# A minibinder against a RelE family toxin

The target was the toxin component of a RelE family toxin-antitoxin system, possibly a single domain of it.

Target sequence: MERKILAYGKHYETFMKTLSDKERNKIRKALLLFSREDKIPHHYIKYIRDSVFEFRVNFSNNEFRIFFIYDGKDIIVLFNGFKKKTKITPQNEIEKAIRLKNEYKKEKYGTI

Starting minibinder, 75 residues: EEEREIFSRFGVDPSGVKFSSSEDRSIFIRFVAWRIREYREEYPGLSSDEDIAQLMRYLKKNYPSIYEEIERELQ

A model of the two together, with the target as the first chain:
């Protein structure tokens, strides 16, 4: 099953611009795998809260994290990303991702 | 601690068992069921069964309605 990967706003793009070419390439390859494969190694995906997931890529001594949601079966929507410096995911980044999710859903599905 | 160790094997942050909506709750339930099925396939045997049982016992004790829905999803 193929998945379409979208980015909401410019948050993903802005994060990727802070990375080296090798780091970007590693992340892009991992996302391509996620988009095209039904089974992806379990270490790539962690459920955080409020339907927000964390896509996880490690390269060299760095840990990269991108928050995303599933939008139905076939769509993945990327939000903010960051380079993890501690074992604890920053709460401000999680809160940002939840806000972006709510904004995305309001824009796409409207006010109910 | 113990909650974090139990959930981390299945790719779940312990804070994730808090839901603002029924949609968020449903997504969580389906994700955990999916992770349990994948875990069995990757690590067949008694060790994986014990890890799954530990998770399910914790859920049954602390989040019984979620436990019941996950069990239904696995059948």
């Amino acid at each position: 099953m193929e998945r379409k990967i979208l980015a909401y706003g410019k948050h993903y793009e802005t994060f990727m611009k802070t990375l080296s070419d090798k780091e970007r390439n590693k992340i892009r390859k991992a996302l391509l795998l996620f988009s095209r494969e039904d089974k992806i190694p379990h270490h790539y995906i962690k459920y955080i809260r409020d339907s927000v997931f964390e896509f996880r890529v490690n390269f060299s001594n760095n840990e990269f994290r991108i928050f995303f949601i599933y939008d139905g079966k076939d769509i993945i929507v990327l939000f903010n990303g960051f380079k993890k410096k501690t074992k604890i995911t920053p709460q401000n980044e999680i809160e940002k991702a939840i806000r972006l999710k709510n904004e995305y859903k309001k824009e796409k599905y409207g006010t109910i | 601690e113990e909650e974090r160790e139990i959930f981390s094997r299945f790719g779940v942050d312990p804070s994730g068992v808090k839901f603002s909506s029924s949609e968020d709750r449903s997504i969580f339930i389906r994700f955990v069921a999916w992770r349990i099925r994948e875990y069995r396939e990757e690590y067949p045997g008694l060790s994986s069964d014990e890890d799954i049982a530990q998770l399910m016992r914790y859920l049954k004790k602390n989040y019984p309605s979620i436990y019941e829905e996950i069990e239904r999803e696995l059948q």

In the starting model, a binder loop ran along a target strand, with backbone hydrogen bonds from Gly11 and Asp13 to target Tyr47 and from Gly16 to target Ile48. The binder's second helix laid Ile27, Phe28 and Phe31 over a hydrophobic patch formed by target Ile45, Tyr47 and Phe53. Polar contacts flanked the patch, at target Asp50, Ser51 and Lys101 on one side and target Lys39 and His42 on the other.

Binding was never measured, and every structure and effect described here came from computational prediction. Each variant was made from the running best and compared with it. Residues belong to the binder unless marked as the target's.

## The hydrophobic patch and its borders

The first variant, F28Y with F31Y, was predicted to be deleterious. Phe28 had rested against target Tyr47, and Phe31 against the whole patch. With tyrosines there, the binder could not be placed reliably, perhaps because an added hydroxyl is costly to bury without a hydrogen-bond partner.

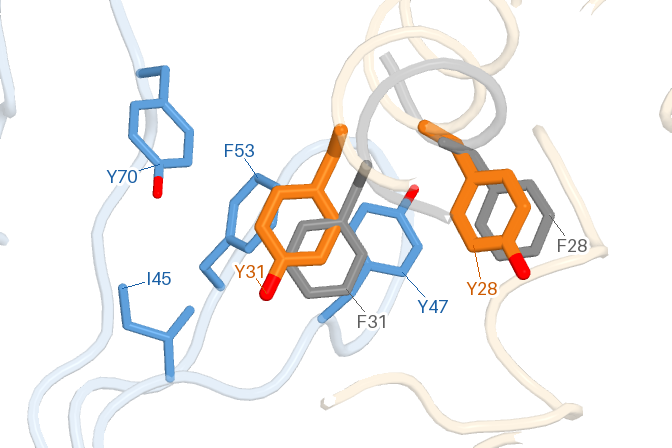
F28Y and F31Y beside target Ile45, Tyr47, Phe53 and Tyr70, with old side chains gray, new ones orange and target residues blue. In every panel, a dashed line is a polar contact in that particular model; a bond that most other predictions lack is treated as absent in the text.

G11V with F28L decreased predicted affinity and left the binding mode uncertain. Branched valine may have strained the loop where it bonded to target Tyr47, while leucine offered that same tyrosine no aromatic face.

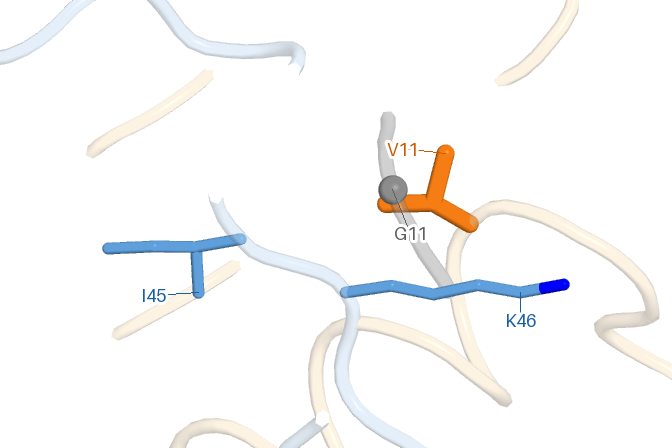
G11V, overlaid on the earlier pose, near target Ile45 and Lys46.

Combining D24E and R35K lowered predicted affinity. Asp24 had hydrogen-bonded to target Ser51 and formed a salt bridge with target Lys101, while Arg35 lay against target His42. Both charges were preserved, yet no dependable complex emerged, suggesting that length or shape mattered at one or both positions.

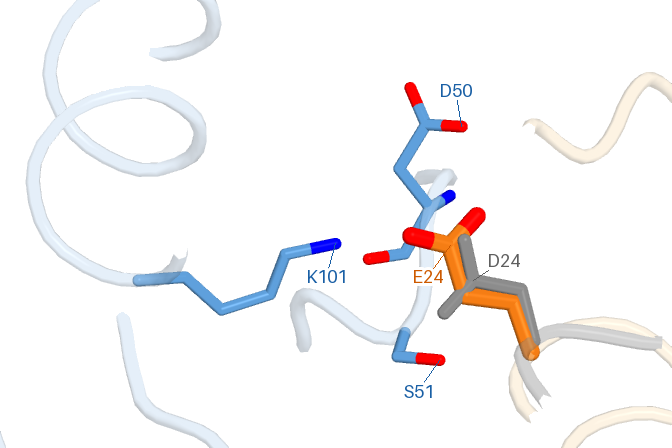
D24E, overlaid on the earlier pose, near target Asp50, Ser51 and Lys101.

D13P with F31Y was predicted to be deleterious, and its placement was unresolved. Proline lacks both a backbone amide hydrogen and the charge that had paired Asp13 with target Lys46, although the tyrosine on the patch could equally have been responsible.

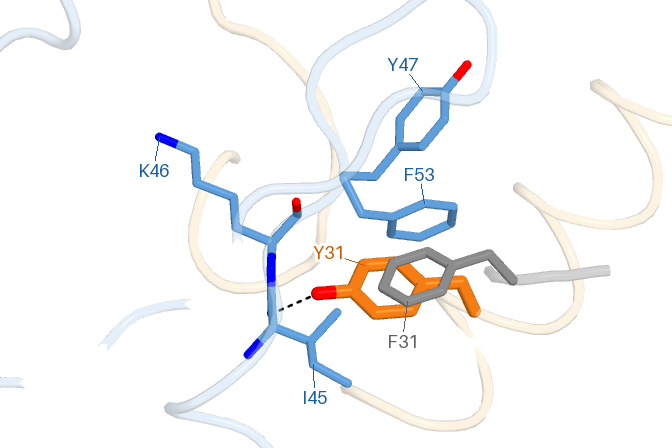
F31Y with target Ile45, Lys46, Tyr47 and Phe53.

With I27N and E38D, predicted affinity fell. Ile27 had covered target Ser51 and Phe53, and Glu38 had reached target His42. A polar amide beside the phenyl ring, or a shorter acid, might explain why no clear interface remained.

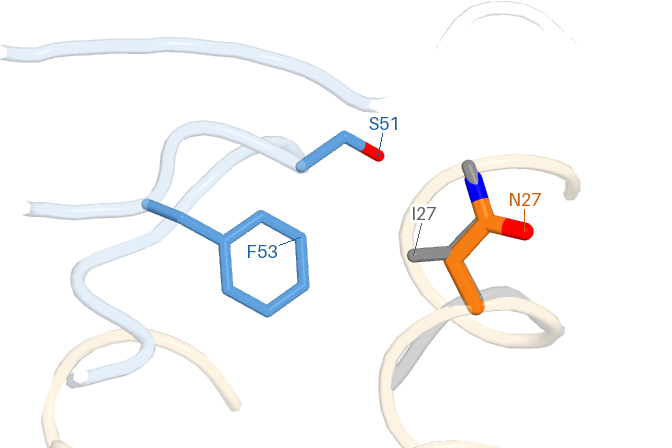
I27N, overlaid on the earlier pose, near target Ser51 and Phe53.

## The loop along the target strand

The single substitution S15D increased predicted affinity and gave a new running best. Both serine and aspartate only grazed target Ile48 and Arg49, so direct contacts did not explain the gain. Attraction between the new carboxylate and the arginine was a plausible cause.

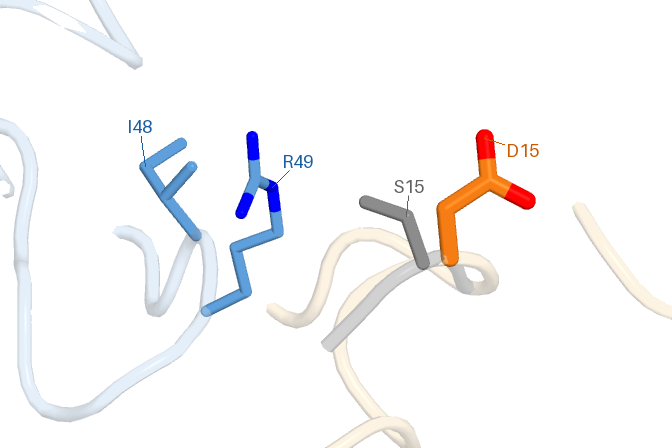
S15D with target Ile48 and Arg49.

Adding D13N and E38S decreased predicted affinity. Asn13 kept the backbone bond to target Tyr47 and gained packing against target Ile48, while Ser38 gave up only a marginal contact with target Lys39. These changes offered little explanation, though removing two negative charges near a lysine-rich surface may have been costly.

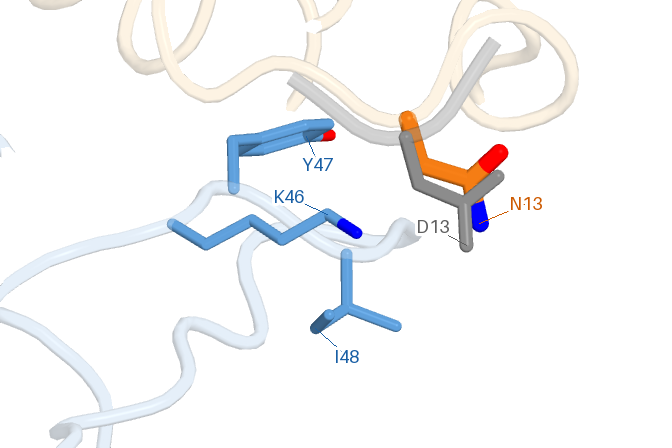
D13N with target Lys46, Tyr47 and Ile48.

D13T with E42A was predicted to be strongly deleterious, and no credible bound arrangement was found. In the running best, Glu42 had no persistent target contact, whereas Asp13 bonded to the backbone of target Tyr47. Threonine may have distorted that pairing, but its effect was not isolated.

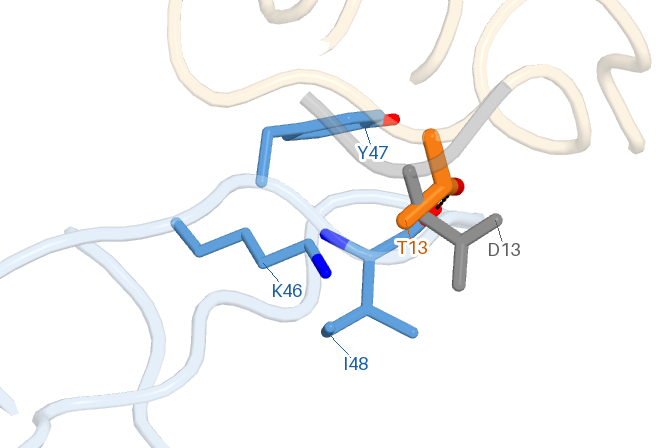
D13T with target Lys46, Tyr47 and Ile48.

G16M and R35H together sharply reduced predicted affinity and left the complex ill defined. Gly16 had skimmed target Tyr47, Ile48 and Arg49, where methionine may not have fitted. Histidine also lacked the reach of the arginine that had met target His42.

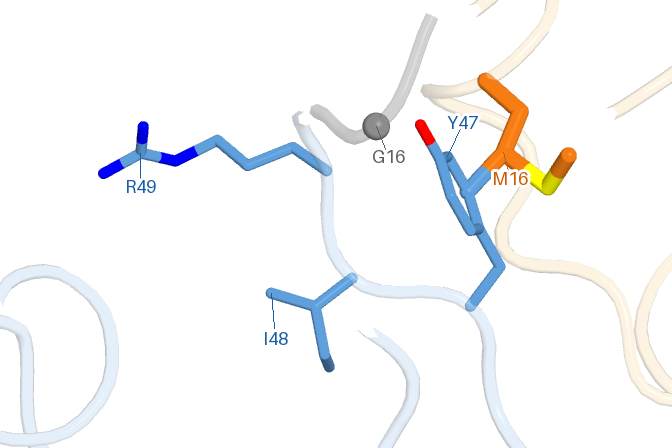
G16M with target Tyr47, Ile48 and Arg49.

G16W with F31I brought a large decrease in predicted affinity. Tryptophan added bulk close to the target strand, and isoleucine replaced the ring spanning the patch. Either could account for the lack of a settled binding mode.

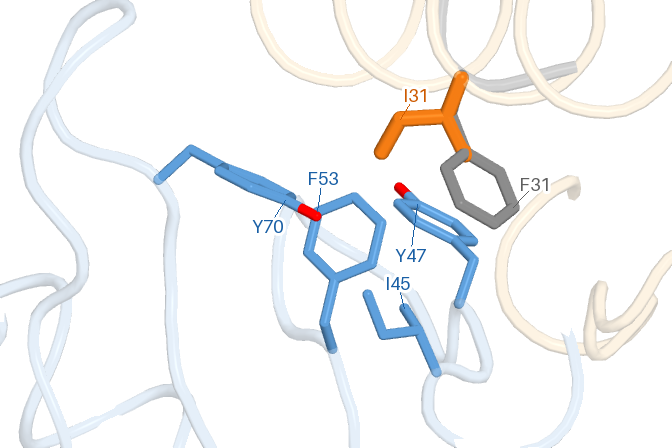
F31I, overlaid on the earlier pose, near target Ile45, Tyr47, Phe53 and Tyr70.

## The face of the second helix

The pair F31Y and E41D was predicted to be highly deleterious, with no trustworthy placement. Shortening Glu41 may have broken its salt bridge to target Lys39. Every variant containing Tyr31 fared poorly, which suggested that the patch disfavored the hydroxyl, although F31Y was never tried alone.

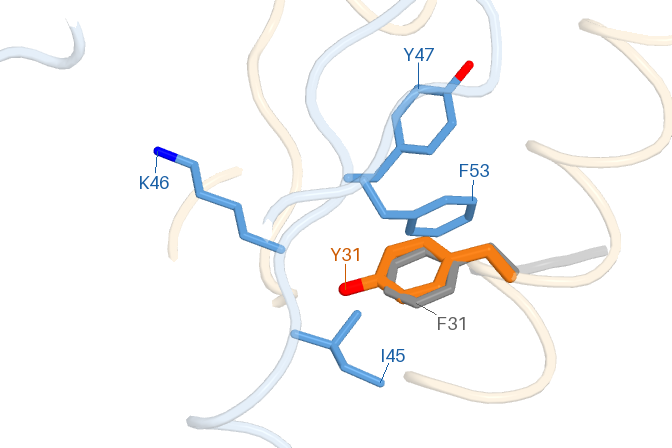
F31Y with target Ile45, Lys46, Tyr47 and Phe53.

When D24T accompanied E41D, predicted affinity dropped steeply and the binder's position became uncertain. Threonine removed the charge facing target Lys101, and aspartate shortened the reach toward target Lys39, potentially loosening both ends of the helix.

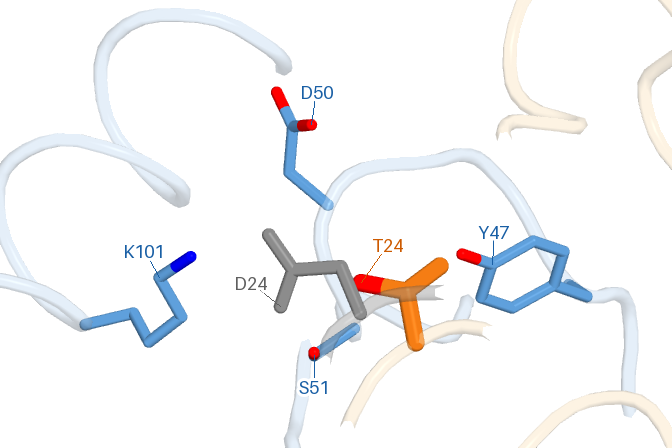
D24T with target Tyr47, Asp50, Ser51 and Lys101.

## The turn after the first helix

G11N with E38S raised predicted affinity, and both substitutions joined S15D in the running best. Asn11 retained the backbone bond to target Tyr47 and added hydrogen bonds to the backbone of target His42 and Ile45, a role well suited to a short amide. Ser38 made no lasting contact, while Glu42 now lay against target His42. The asparagine was the likelier source of the gain, though no variant isolated it.

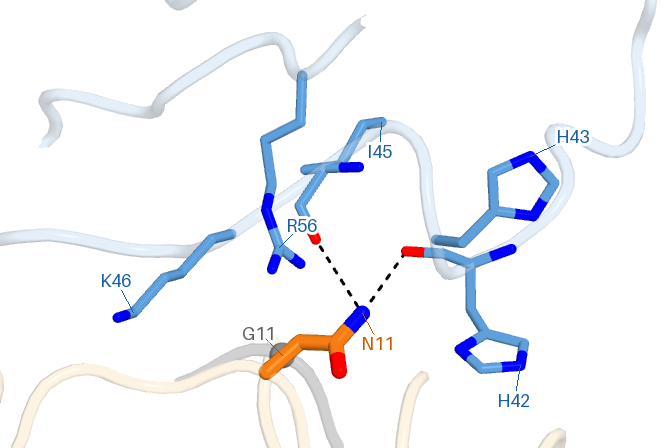
G11N with target His42, His43, Ile45, Lys46 and Arg56.

N11K with D24Q was predicted to be severely deleterious and yielded no reliable complex. Lysine probably could not reproduce the compact amide bonds to the target backbone, and neutral glutamine could not form a salt bridge with target Lys101.

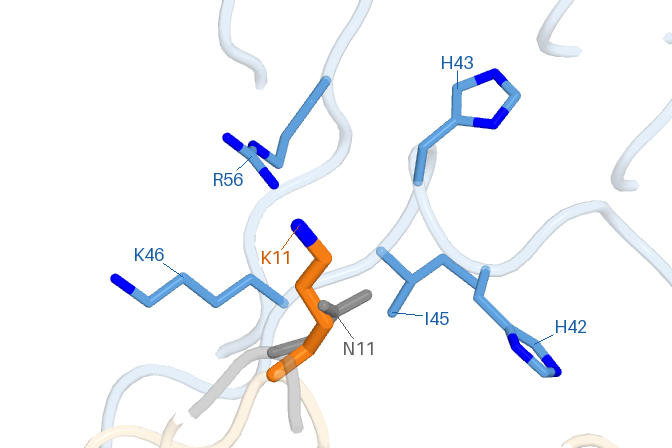
N11K with target His42, His43, Ile45, Lys46 and Arg56.

R9K, in the first helix, was predicted to be neutral and was not kept. Neither side chain engaged the target consistently. A salt bridge between Asp13 and target Lys46 reappeared, without evident benefit.

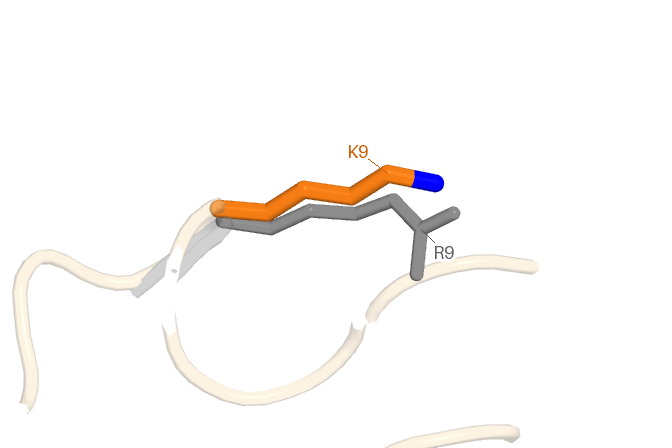
R9K, with no target residue near enough to be drawn.

## The polar flanks and the edge of the patch

With D24Y and R35D, predicted affinity decreased greatly and the interface could not be defined. A bulky ring replaced the small acid beside target Ser51 and Lys101, and a short acid replaced the arginine against target His42. Asp24 sat near the like-charged target Asp50, but any relief from removing that repulsion was apparently outweighed.

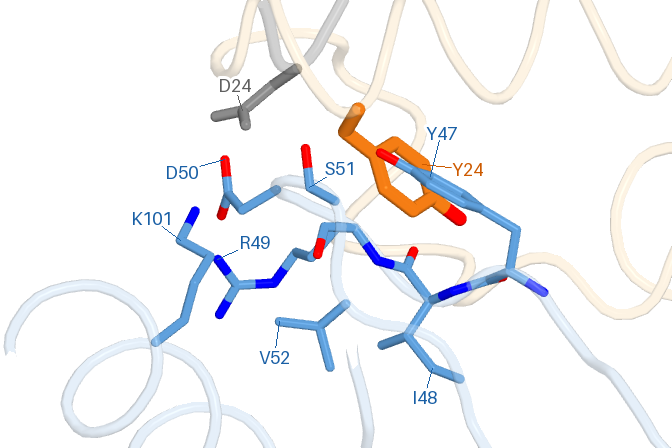
D24Y, overlaid on the earlier pose, near target residues including Asp50, Ser51 and Lys101.

G16E with E42R was predicted to be strongly deleterious, leaving the binder's orientation in doubt. In the running best, Gly16 bonded to the backbone of target Ile48, and Glu42 both packed against and hydrogen-bonded to target His42. A side chain at position 16 may have disturbed the loop, and charge reversal may have spoiled the histidine contact.

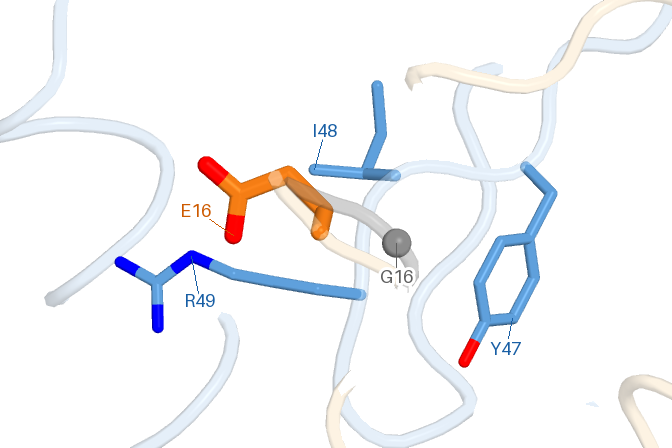
G16E with target Tyr47, Ile48 and Arg49.

F28K and R35F caused a steep fall in predicted affinity, with no convincing bound structure. Lysine put a charge where a ring had met target Tyr47, while phenylalanine offered target His42 a rigid, nonpolar substitute for arginine. Either mismatch could have contributed.

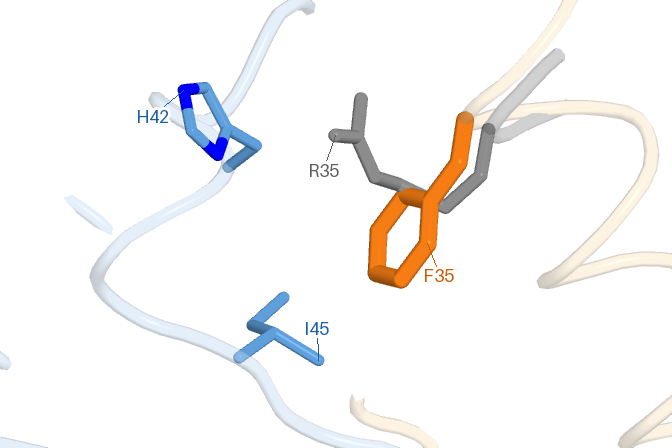
R35F, overlaid on the earlier pose, near target His42 and Ile45.

F19P with I27M was predicted to be beneficial, and both were retained. In the running best, Ile27 had packed only against target Phe53, whereas the longer, flexible methionine also reached target Ser51. Pro19, like Phe19, merely brushed target Asp50, but it may have stiffened the loop. Their contributions were not separated.

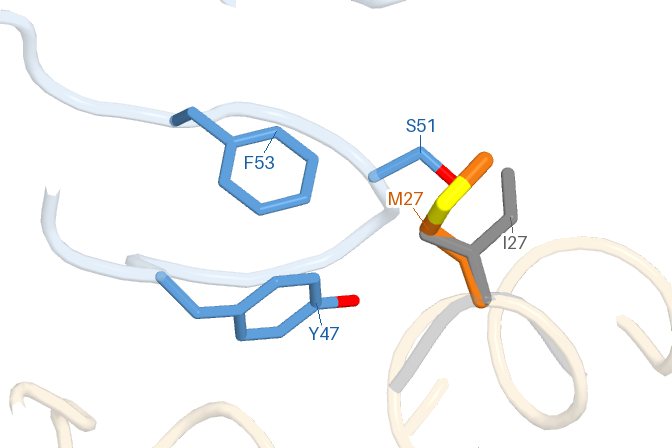
I27M with target Tyr47, Ser51 and Phe53.

## The interface as a whole

This last variant was the best overall. It carried G11N, S15D, F19P, I27M and E38S, with a confidently modelled interface and a large increase in predicted affinity over the start.

Final sequence: EEEREIFSRFNVDPDGVKPSSSEDRSMFIRFVAWRIRSYREEYPGLSSDEDIAQLMRYLKKNYPSIYEEIERELQ

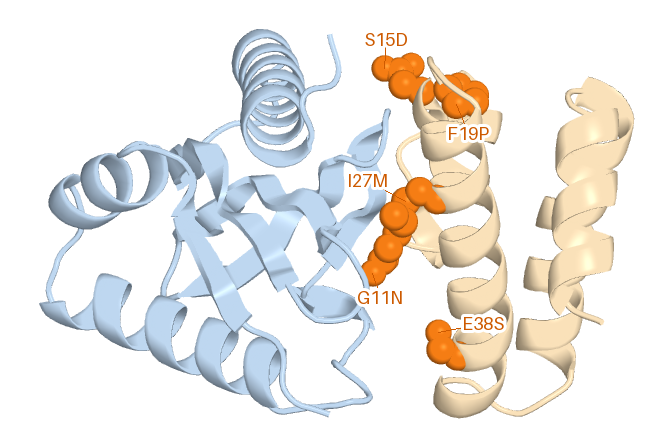
The final complex, with the target pale blue, the binder pale orange and side chains that differ from the start as orange spheres.

The predictions favored a binder that paired a loop with the target strand and covered the adjacent patch with a helix. In the loop, this meant a short amide at position 11 for the backbone of target His42 and Ile45, Asp13 and Gly16 for backbone pairing, an acid at 15 against target Arg49, and Ser20 bonded to target Asp50. On the patch, it meant nonpolar Met27, Phe28 and Phe31, with Trp34 against target His42 and Ile45. The flanks favored Asp24 for target Ser51 and Lys101, Glu41 for target Lys39, and Arg35 and Glu42 for target His42.

The changes to avoid, all inferred from paired substitutions, were bulk at position 16, polar groups on the patch, loss of its aromatic partners, and replacement of Asp13, Asp24, Arg35 or Glu41. At the last three positions, even variants that preserved the charge lost predicted affinity.